# Fitting a nanobody to a UPF0102 protein

The site on UPF0102 protein DCL49_03865, from unclassified Candidatus Omnitrophota, posed a problem of mixed chemistry. Leucine, isoleucine and methionine lay among lysine, arginine and glutamate, so a binder had to cover nonpolar surface while leaving charged groups with water or a partner. All structures and binding outcomes here were computed by a model, and none was measured.

Target sequence, possibly a single domain: MSRYKIDLGKSSESMAAGYLEKNGYKILECNYKSRFGEIDIIATDKRTMCFVEVKSRSSCGHGLPKEAVDRHKQHKISQSALSYIKERQLMNQSCRFDVLSVLKDTNKQSQFELIKNAFELECNYSY

Starting nanobody (VHH), 117 residues: QVQLVESGGGLVQAGGSLRLSCAASGIGPFISSYAWYRQDPGKQRALVARILVVGGTSYDDSVKGRFTISRDNAKNTVHLQMNSLKPEDTAVYYCNADDALREIDYWGQGTQVTVSS

Computed backbone of the complex, before any changes:
């Protein structure tokens, strides 16, 4: 999200960061890149390290957040999170994967749906 | 361990400018924000400006347009550019760092800013 830094108030990821902060998350990093893939937002929720996937959704959708993050993407996010964990020496830290959906509606404010612990990784594993 | 050291305070005439600096050392990778607070005599510390390590800033309404918080990642320093100073800006200014993972705030010892009429 290098373009994202310039337009902080408009993109789904910029709005997601603001939403998370209003909900008690503290953001450590956006757009973490590893050789395996990217993590949109890395934050804490209290003492839990959260790897957050941000998704834009069409209006009128009635999908569960899990349906929008397939297994291949889950694996890439997990590998990227493990890379982050090794780099920061966090092998014993509680970690969680969250999904934040941003519903854009041309007639209304954006709406948010946060699913905590949307898929699993055990943060004590290392590669 | 973690130290925050403020500098740049002093005496300045109303309408003048000062630039506060905060040098951070011993910090870990989990600082989520830096901030400047001020303390008026007999009052609690109040937030003046905050900068998130991911780039967003926020300001108290009384200083918007006059003060600018910024950060130099390479030097681990945080700055507060204070322009158009008023006598009511007179206070002790404190640097703050928020360690998100440990849920701890770190504080400097403060630097006095005095704005004369």
């Amino acid at each position: 999200m290098s373009r994202y830094k310039i337009d902080l108030g408009k993109s789904s990821e910029s709005m997601a960061a603001g939403y998370l902060e209003k909900n008690g998350y503290k953001i450590l990093e956006c757009n973490y890149k590893s050789r395996f893939g990217e993590i949109d937002i890395i934050a804490t929720d209290k003492r839990t390290m959260c790897f957050v996937e941000v998704k834009s959704r069409s209006s009128c959708g009635h999908g569960l957040p899990k349906e929008a993050v397939d297994r291949h993407k889950q694996h890439k996010i997990s590998q990227s999170a493990l890379s982050y964990i090794k780099e920061r020496q966090l092998m014993n830290q509680s970690c969680r994967f969250d999904v934040l959906s941003v519903l854009k509606d041309t007639n209304k404010q954006s709406q948010f749906e946060l699913i905590k612990n949307a898929f699993e990784l055990e943060c004590n594993y290392s590669y | 361990q973690v130290q925050l050291v403020e500098s740049g305070g002093g005496l300045v005439q109303a309408g003048g400018s000062l630039r506060l600096s905060c040098a951070a050392s011993g910090i870990g990778p989990f600082i989520s924000s830096y901030a400047w607070y001020r303390q008026d005599p007999g009052k609690q510390r109040a937030l003046v400006a905050r900068i998130l390590v991911v780039g967003g800033t926020s300001y108290d309404d009384s200083v918007k347009g006059r003060f600018t918080i910024s950060r130099d990642n390479a030097k681990n320093t945080v700055h507060l550019q204070m322009n158009s100073l008023k006598p009511e800006d007179t206070a002790v200014y404190y640097c703050n760092a928020d360690d998100a993972l440990r849920e701890i705030d770190y504080w400097g010892q403060g630097t006095q800013v005095t704005v004369s009429s």

Numbering is sequential along each chain and follows no antibody scheme. A script made each mutant from the best binder so far, called the reference.

## The binding loops around target Leu28 and Met49

The first mutant was Phe30His/Ser32Asn/Val54Leu. In the binder's CDR1, Phe30 had rested on target Met49 and Leu90, and Ser32 had grazed target Lys26, Ile27 and Leu28. In CDR2, Val54 had covered target Ile27 and Cys30. The predicted call: far worse. No reliable bound arrangement emerged, so contacts could not show which mutation mattered.

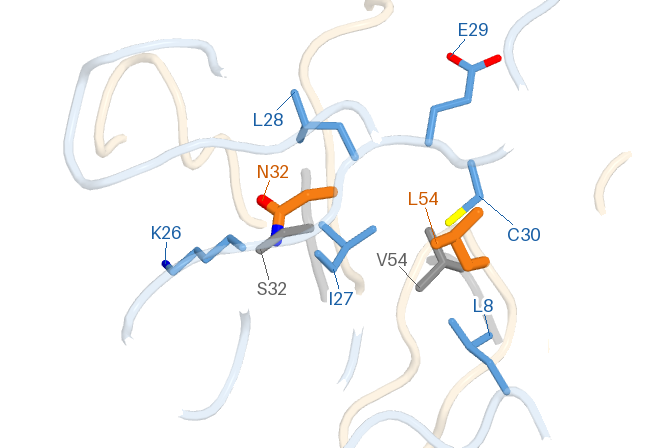
Val54Leu and Ser32Asn, with old side chains in gray, new ones in orange, and target Leu8 and Lys26 through Cys30 in blue. Dashes in these pictures mark polar contacts in a single prediction; only those that persist from model to model count as bonds in the text.

Ser32Pro/Ala100Ile/Leu101Ile changed the same serine and two CDR3 residues. Binder Ala100 had sat against target Lys26, and binder Leu101 against target Thr44, Met49 and Gln93. The computed classification was strongly affinity-reducing, and the binder could not be placed with confidence. Proline may have distorted CDR1, or the branched isoleucines may have crowded CDR3.

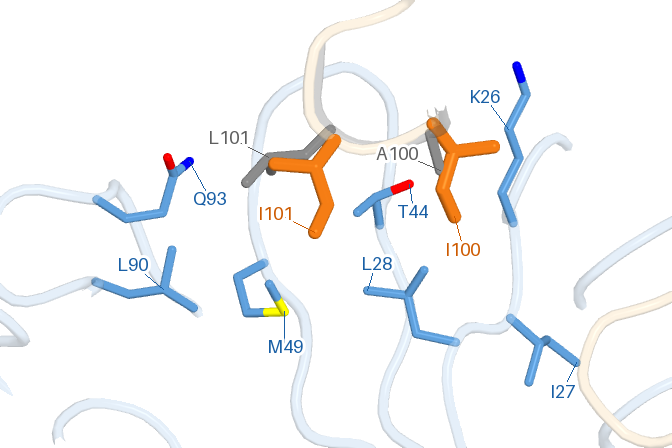
Leu101Ile and Ala100Ile laid onto the earlier design's pose, near target Lys26, Thr44, Met49 and Gln93.

Phe30Val/Ala100Asp replaced the ring on target Met49 and Leu90 and the methyl group on target Lys26. Carrying both, the binder formed a modelled interaction far weaker than the reference's, with no dependable geometry. Offering an acid to the lysine did not rescue this pair, perhaps because valine lacked reach or aspartate lacked room.

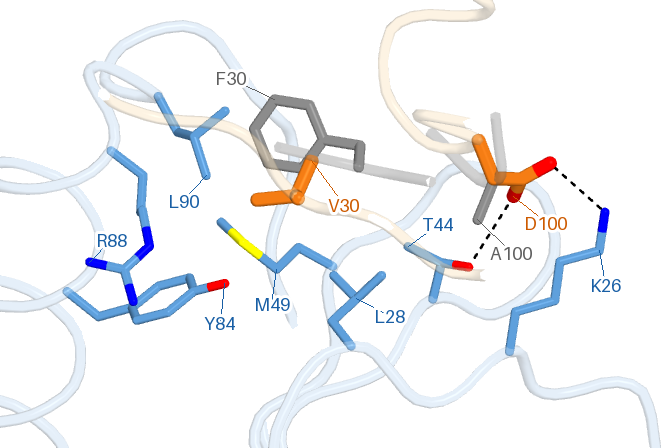
Phe30Val and Ala100Asp with target Lys26, Leu28, Met49 and Leu90.

Leu101Pro altered only the leucine touching target Thr44, Met49 and Gln93. As a result, predicted affinity fell sharply, and the complex became uncertain. Proline shortens the side chain's reach, removes the backbone NH and restricts the loop, any of which could have been responsible.

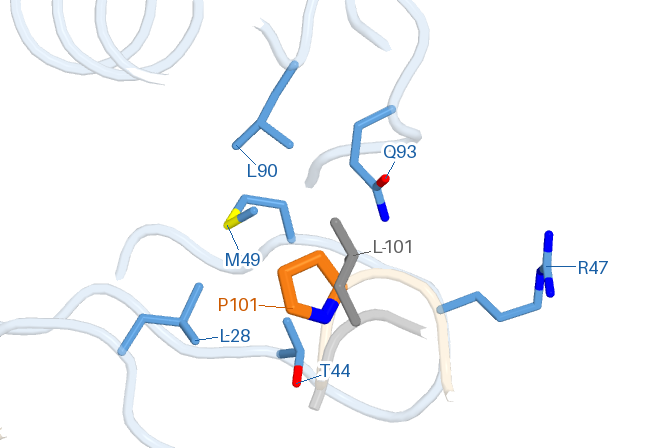
Leu101Pro with target Thr44, Met49, Leu90 and Gln93.

Logged next was Phe30Tyr/Leu101Phe, which enlarged both binder residues that had met target Met49. Expected affinity for the target: greatly worsened. The model found no convincing placement. The patch may have had little room for an added hydroxyl or a second ring, though the two effects were not separated.

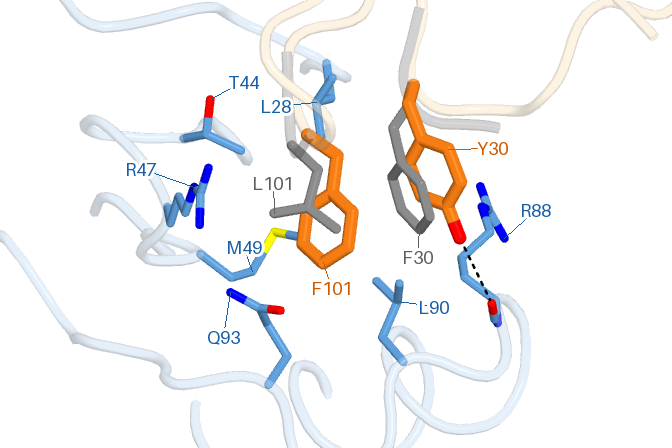
Leu101Phe and Phe30Tyr with target Leu28, Met49, Arg88 and Leu90.

Phe30His, now alone, put a smaller, polar ring where phenylalanine had covered target Met49 and Leu90. The model's call: worse. Binder His30 only brushed target Leu28, while binder Pro29 picked up target Leu90. The loss of a broad hydrophobic face probably outweighed that gain. The starting design remained the reference.

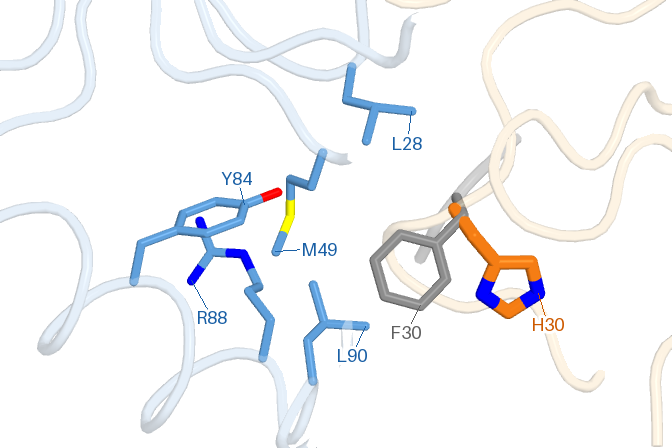
Phe30His with target Leu28, Met49, Tyr84, Arg88 and Leu90.

## The target's Lys46 loop and N-terminal segment

Glu103Pro removed a CDR3 glutamate that had lain against target Lys46 and Arg47. The mutant was classified as affinity-enhancing in the prediction and became the reference. Binder Pro103 scarcely reached target Arg47, but elsewhere binder Leu47 and Ser58 gained contact with target Tyr4, and binder Leu52 with target Ile6. The glutamate had shown no salt bridge despite its basic neighbours, so it may have been cheap to lose, with the benefit coming from a shift in how the binder sat.

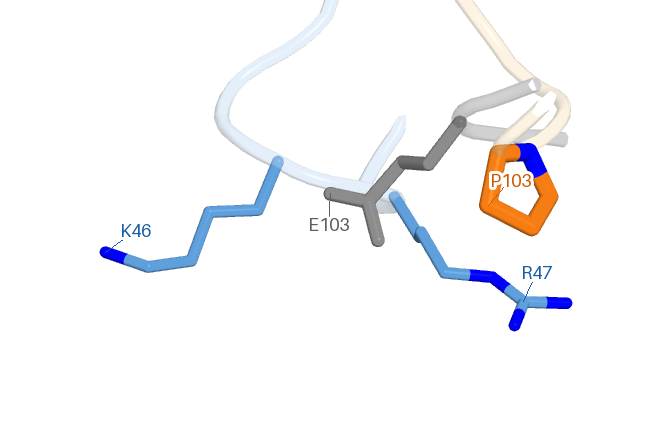
Glu103Pro with target Lys46 and Arg47.

Ser58Met/Leu101Gln changed a CDR2 serine lying on target Tyr4 and Ile6, and the leucine on target Thr44 and Met49. With this pair, the computed interaction was weaker than the reference's. Binder Met58 touched target Arg3 and Tyr4, while binder Gln101 hydrogen-bonded to target Gln93 and, through its backbone, to target Arg47. Binder Phe30 moved from target Arg88 onto Thr44 and Met49. The new polar bonds may not have repaid the loss of leucine's packing, although methionine could have shared the blame.

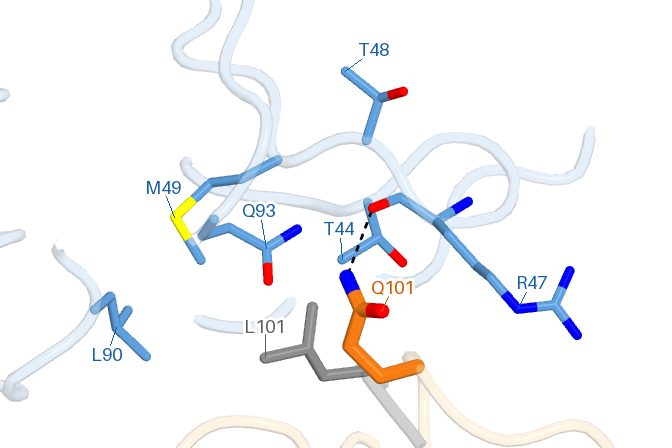
Leu101Gln with target Thr44, Arg47, Met49 and Gln93.

Leu101Asn swapped that same leucine, on target Thr44 and Met49, for an amide of similar size. Modelled affinity decreased steeply as a result, leaving no trustworthy pose. This single mutation suggested that the position depended on nonpolar character as well as size.

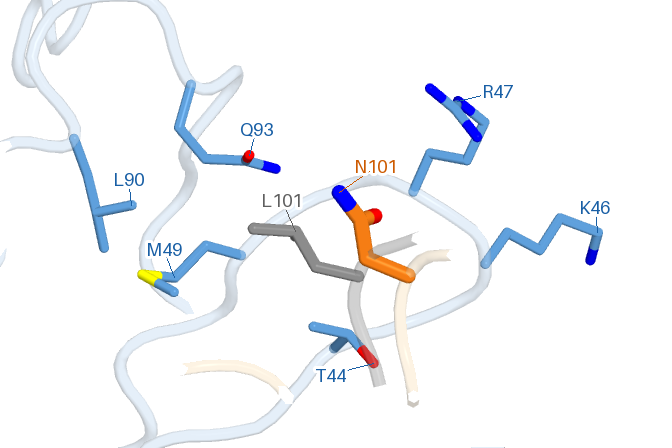
Leu101Asn with target Thr44, Met49, Leu90 and Gln93.

The next entry was Ser58Gly/Pro103Trp. The serine had contacted target Tyr4 and Ile6, and the proline had hardly met target Arg47. Predicted affinity: improved, and both mutations were carried forward. Binder Trp103 spread across target Lys26, Thr44, Asp45 and Lys46. Binder Gly58 kept only glancing contacts, but binder Arg50 settled onto target Tyr4 and Ile6, and binder Leu101 reached target Leu90. The indole plausibly suited the lysines' hydrocarbon stems, and glycine may have made room for the arginine. Neither mutation was tested alone.

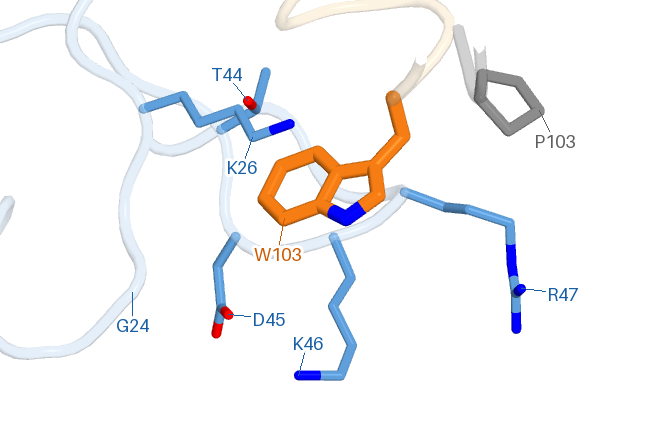
Pro103Trp with target Lys26, Thr44, Asp45 and Lys46.

## Target Tyr4 and the Lys26 strand

Arg50Ile/Val53Thr lay wholly in CDR2. The arginine had leaned on target Tyr4 and Ile6 and hydrogen-bonded to the tyrosine, while the valine had skimmed target Ile27 and Leu28. The computed call: worse. Binder Ile50 retained only target Ile6, and binder Thr53 made the same faint contacts as valine. Losing the tyrosine was therefore the likelier cause.

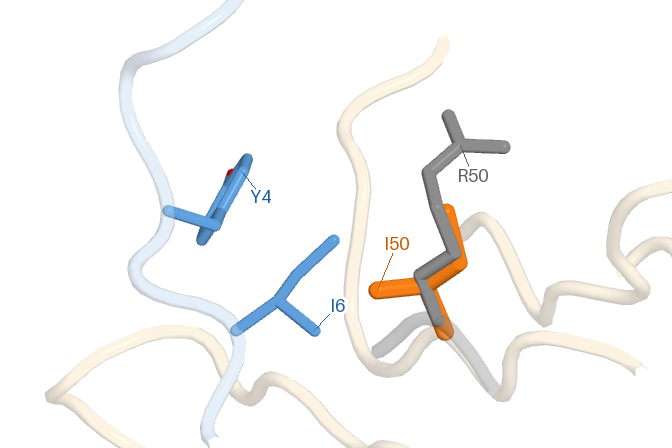
Arg50Ile with target Tyr4 and Ile6.

Ser32Val replaced a CDR1 serine that by now fitted against target Lys26. Its predicted classification was severely affinity-reducing, and no credible complex was obtained. Valine may have been too bulky, or the hydroxyl may have supported the loop. Either reading was compatible with the earlier mutants containing asparagine or proline here.

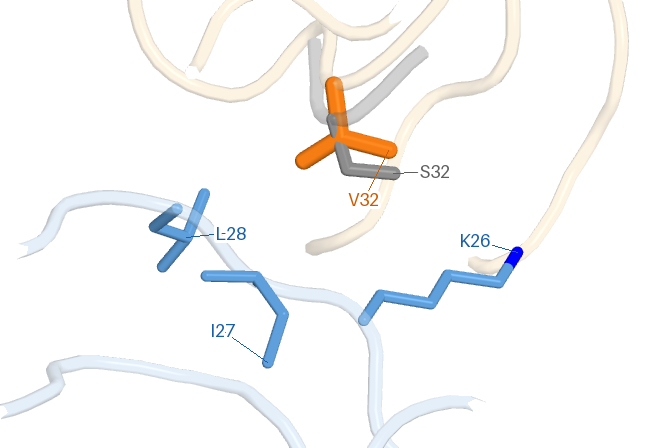
Ser32Val with target Lys26, Ile27 and Leu28.

Ala100Thr enlarged an alanine that had nestled against target Lys26 and Leu28, its backbone hydrogen-bonded to target Thr44. Carrying threonine, the binder was expected to interact far more weakly than the reference, and its position was unresolved. Along with the earlier mutants containing isoleucine or aspartate here, this pointed to a tight limit on size.

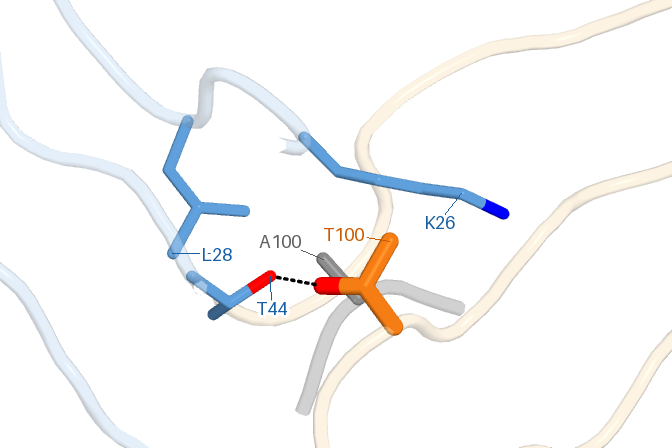
Ala100Thr with target Lys26, Leu28 and Thr44.

## The target's Ser14 helix and Lys46 loop

Arg50Leu/Gly56Phe/Trp103Asn changed the arginine on target Tyr4 and Ile6, a CDR2 glycine lightly touching target Ile6 through Leu8, and the tryptophan spanning target Lys26 and Thr44 through Lys46. As a result, computed affinity dropped greatly. Binder Leu50 barely reached target Ile6, binder Phe56 lay on target Ser14 and Ala17, and binder Asn103 kept only a hydrogen bond to target Lys26. Binder Leu52 left target Ile6, and binder Thr57 lost its backbone bond with target Asp7. Lost packing and a displaced CDR2 probably both contributed.

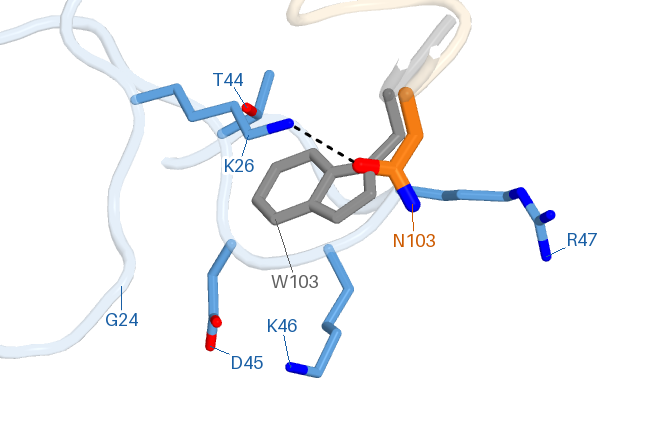
Trp103Asn with target Lys26, Thr44, Asp45 and Lys46.

Phe30His/Trp103Glu was logged after that. The phenylalanine had been covering target Leu28, Arg88 and Leu90, and the tryptophan the patch between target Lys26 and Lys46. Modelled affinity: worsened. Binder His30 made only marginal contact with target Leu28 and Leu90, and binder Glu103 lay against target Lys46 and Arg47. Target Tyr4 lost binder Arg50 but gained hydrogen bonds with binder Leu47 and Asp60. Histidine had already been unfavorable alone, so the glutamate's share was unclear.

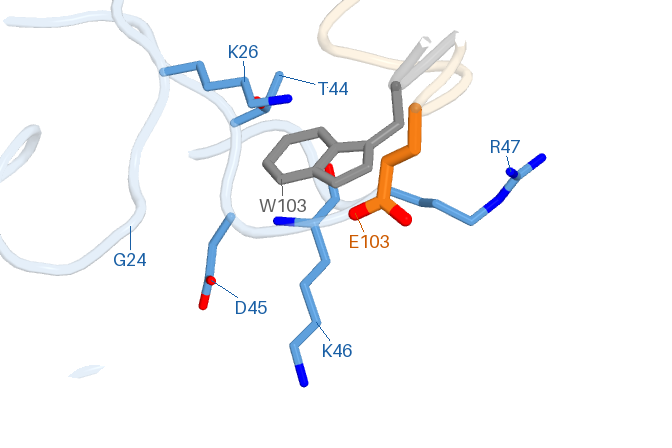
Trp103Glu with target Lys26, Thr44, Lys46 and Arg47.

Val53Thr/Gly56Asn/Ala100Gly altered the valine at the edge of target Ile27 and Leu28, the glycine near target Ile6 through Leu8, and the alanine on target Lys26 and Leu28. The predicted call: better, making this the reference. Binder Asn56 lay against target Ile6 and hydrogen-bonded to the backbones of target Asp7 and Ser14 and to that serine's side chain. Binder Gly100 gave up alanine's packing but kept the backbone bond to target Thr44, and binder Thr53 remained peripheral.

Elsewhere, binder Tyr59 gained a backbone bond with target Lys5. Binder Arg50 lost its hydrogen bond to target Tyr4 and its contact with target Ile6, and binder Leu52 left target Leu8. The asparagine's network was a plausible source of the gain, as was relief of crowding at position 100, but no mutant isolated either.

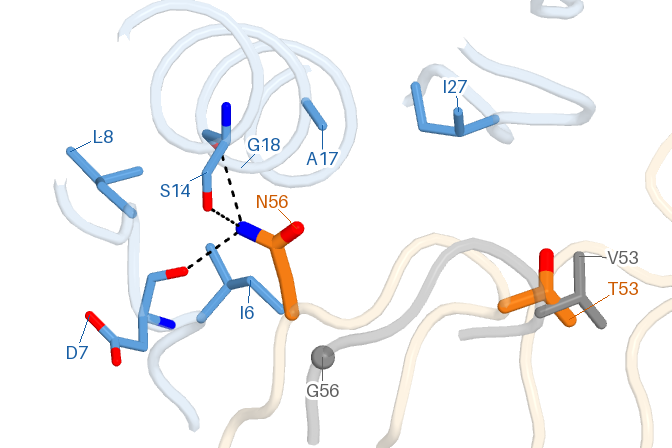
Gly56Asn and Val53Thr with target Ile6, Asp7, Ser14 and Ile27.

## The whole interface

This last mutant was the best design overall, with a confidently modelled interface and predicted binding far better than the start's. It differed from the start by Val53Thr/Gly56Asn/Ser58Gly/Ala100Gly/Glu103Trp.

Final sequence: QVQLVESGGGLVQAGGSLRLSCAASGIGPFISSYAWYRQDPGKQRALVARILTVGNTGYDDSVKGRFTISRDNAKNTVHLQMNSLKPEDTAVYYCNADDGLRWIDYWGQGTQVTVSS

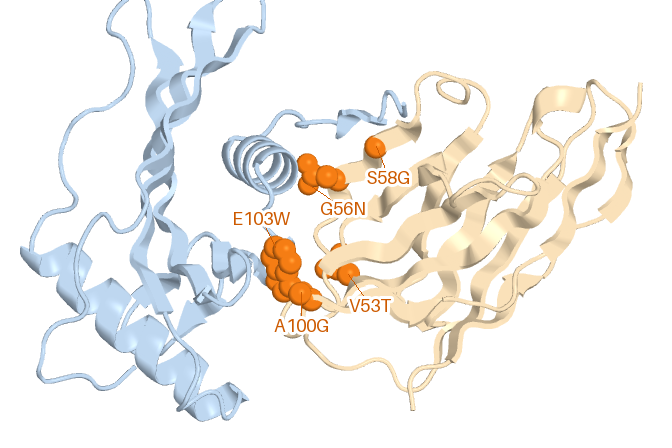
The final complex, with the target in pale blue, the binder in pale orange and side chains that differ from the start as orange spheres.

The predictions favored hydrophobic residues of a particular shape around target Leu90: phenylalanine at binder position 30 and leucine at 101. Near target Lys26 they favored small binder residues, serine at 32 and glycine or alanine at 100, alongside the salt bridge from binder Asp98, which was never varied. At binder position 103, proline was preferred to glutamate, and a broad tryptophan did better still when paired with Gly58.

Along the target's N-terminal segment, the favored design paired backbone with backbone, joining binder Thr57, Tyr59 and Asp61 to target Asp7, Lys5 and Arg3, respectively. Binder Asn56 supplied a compact amide that linked this segment to the target helix. Binder Arg50 covered target Tyr4 and formed a salt bridge with target Glu21, while binder Leu52 and Val54 added nonpolar packing.

The clearest things to avoid, each predicted from a single mutation in the binder, were histidine at 30, β-branched side chains at 32 or 100, and proline or asparagine at 101. Shorter aliphatic residues at 50 also appeared unfavorable, although they were only tried in combination.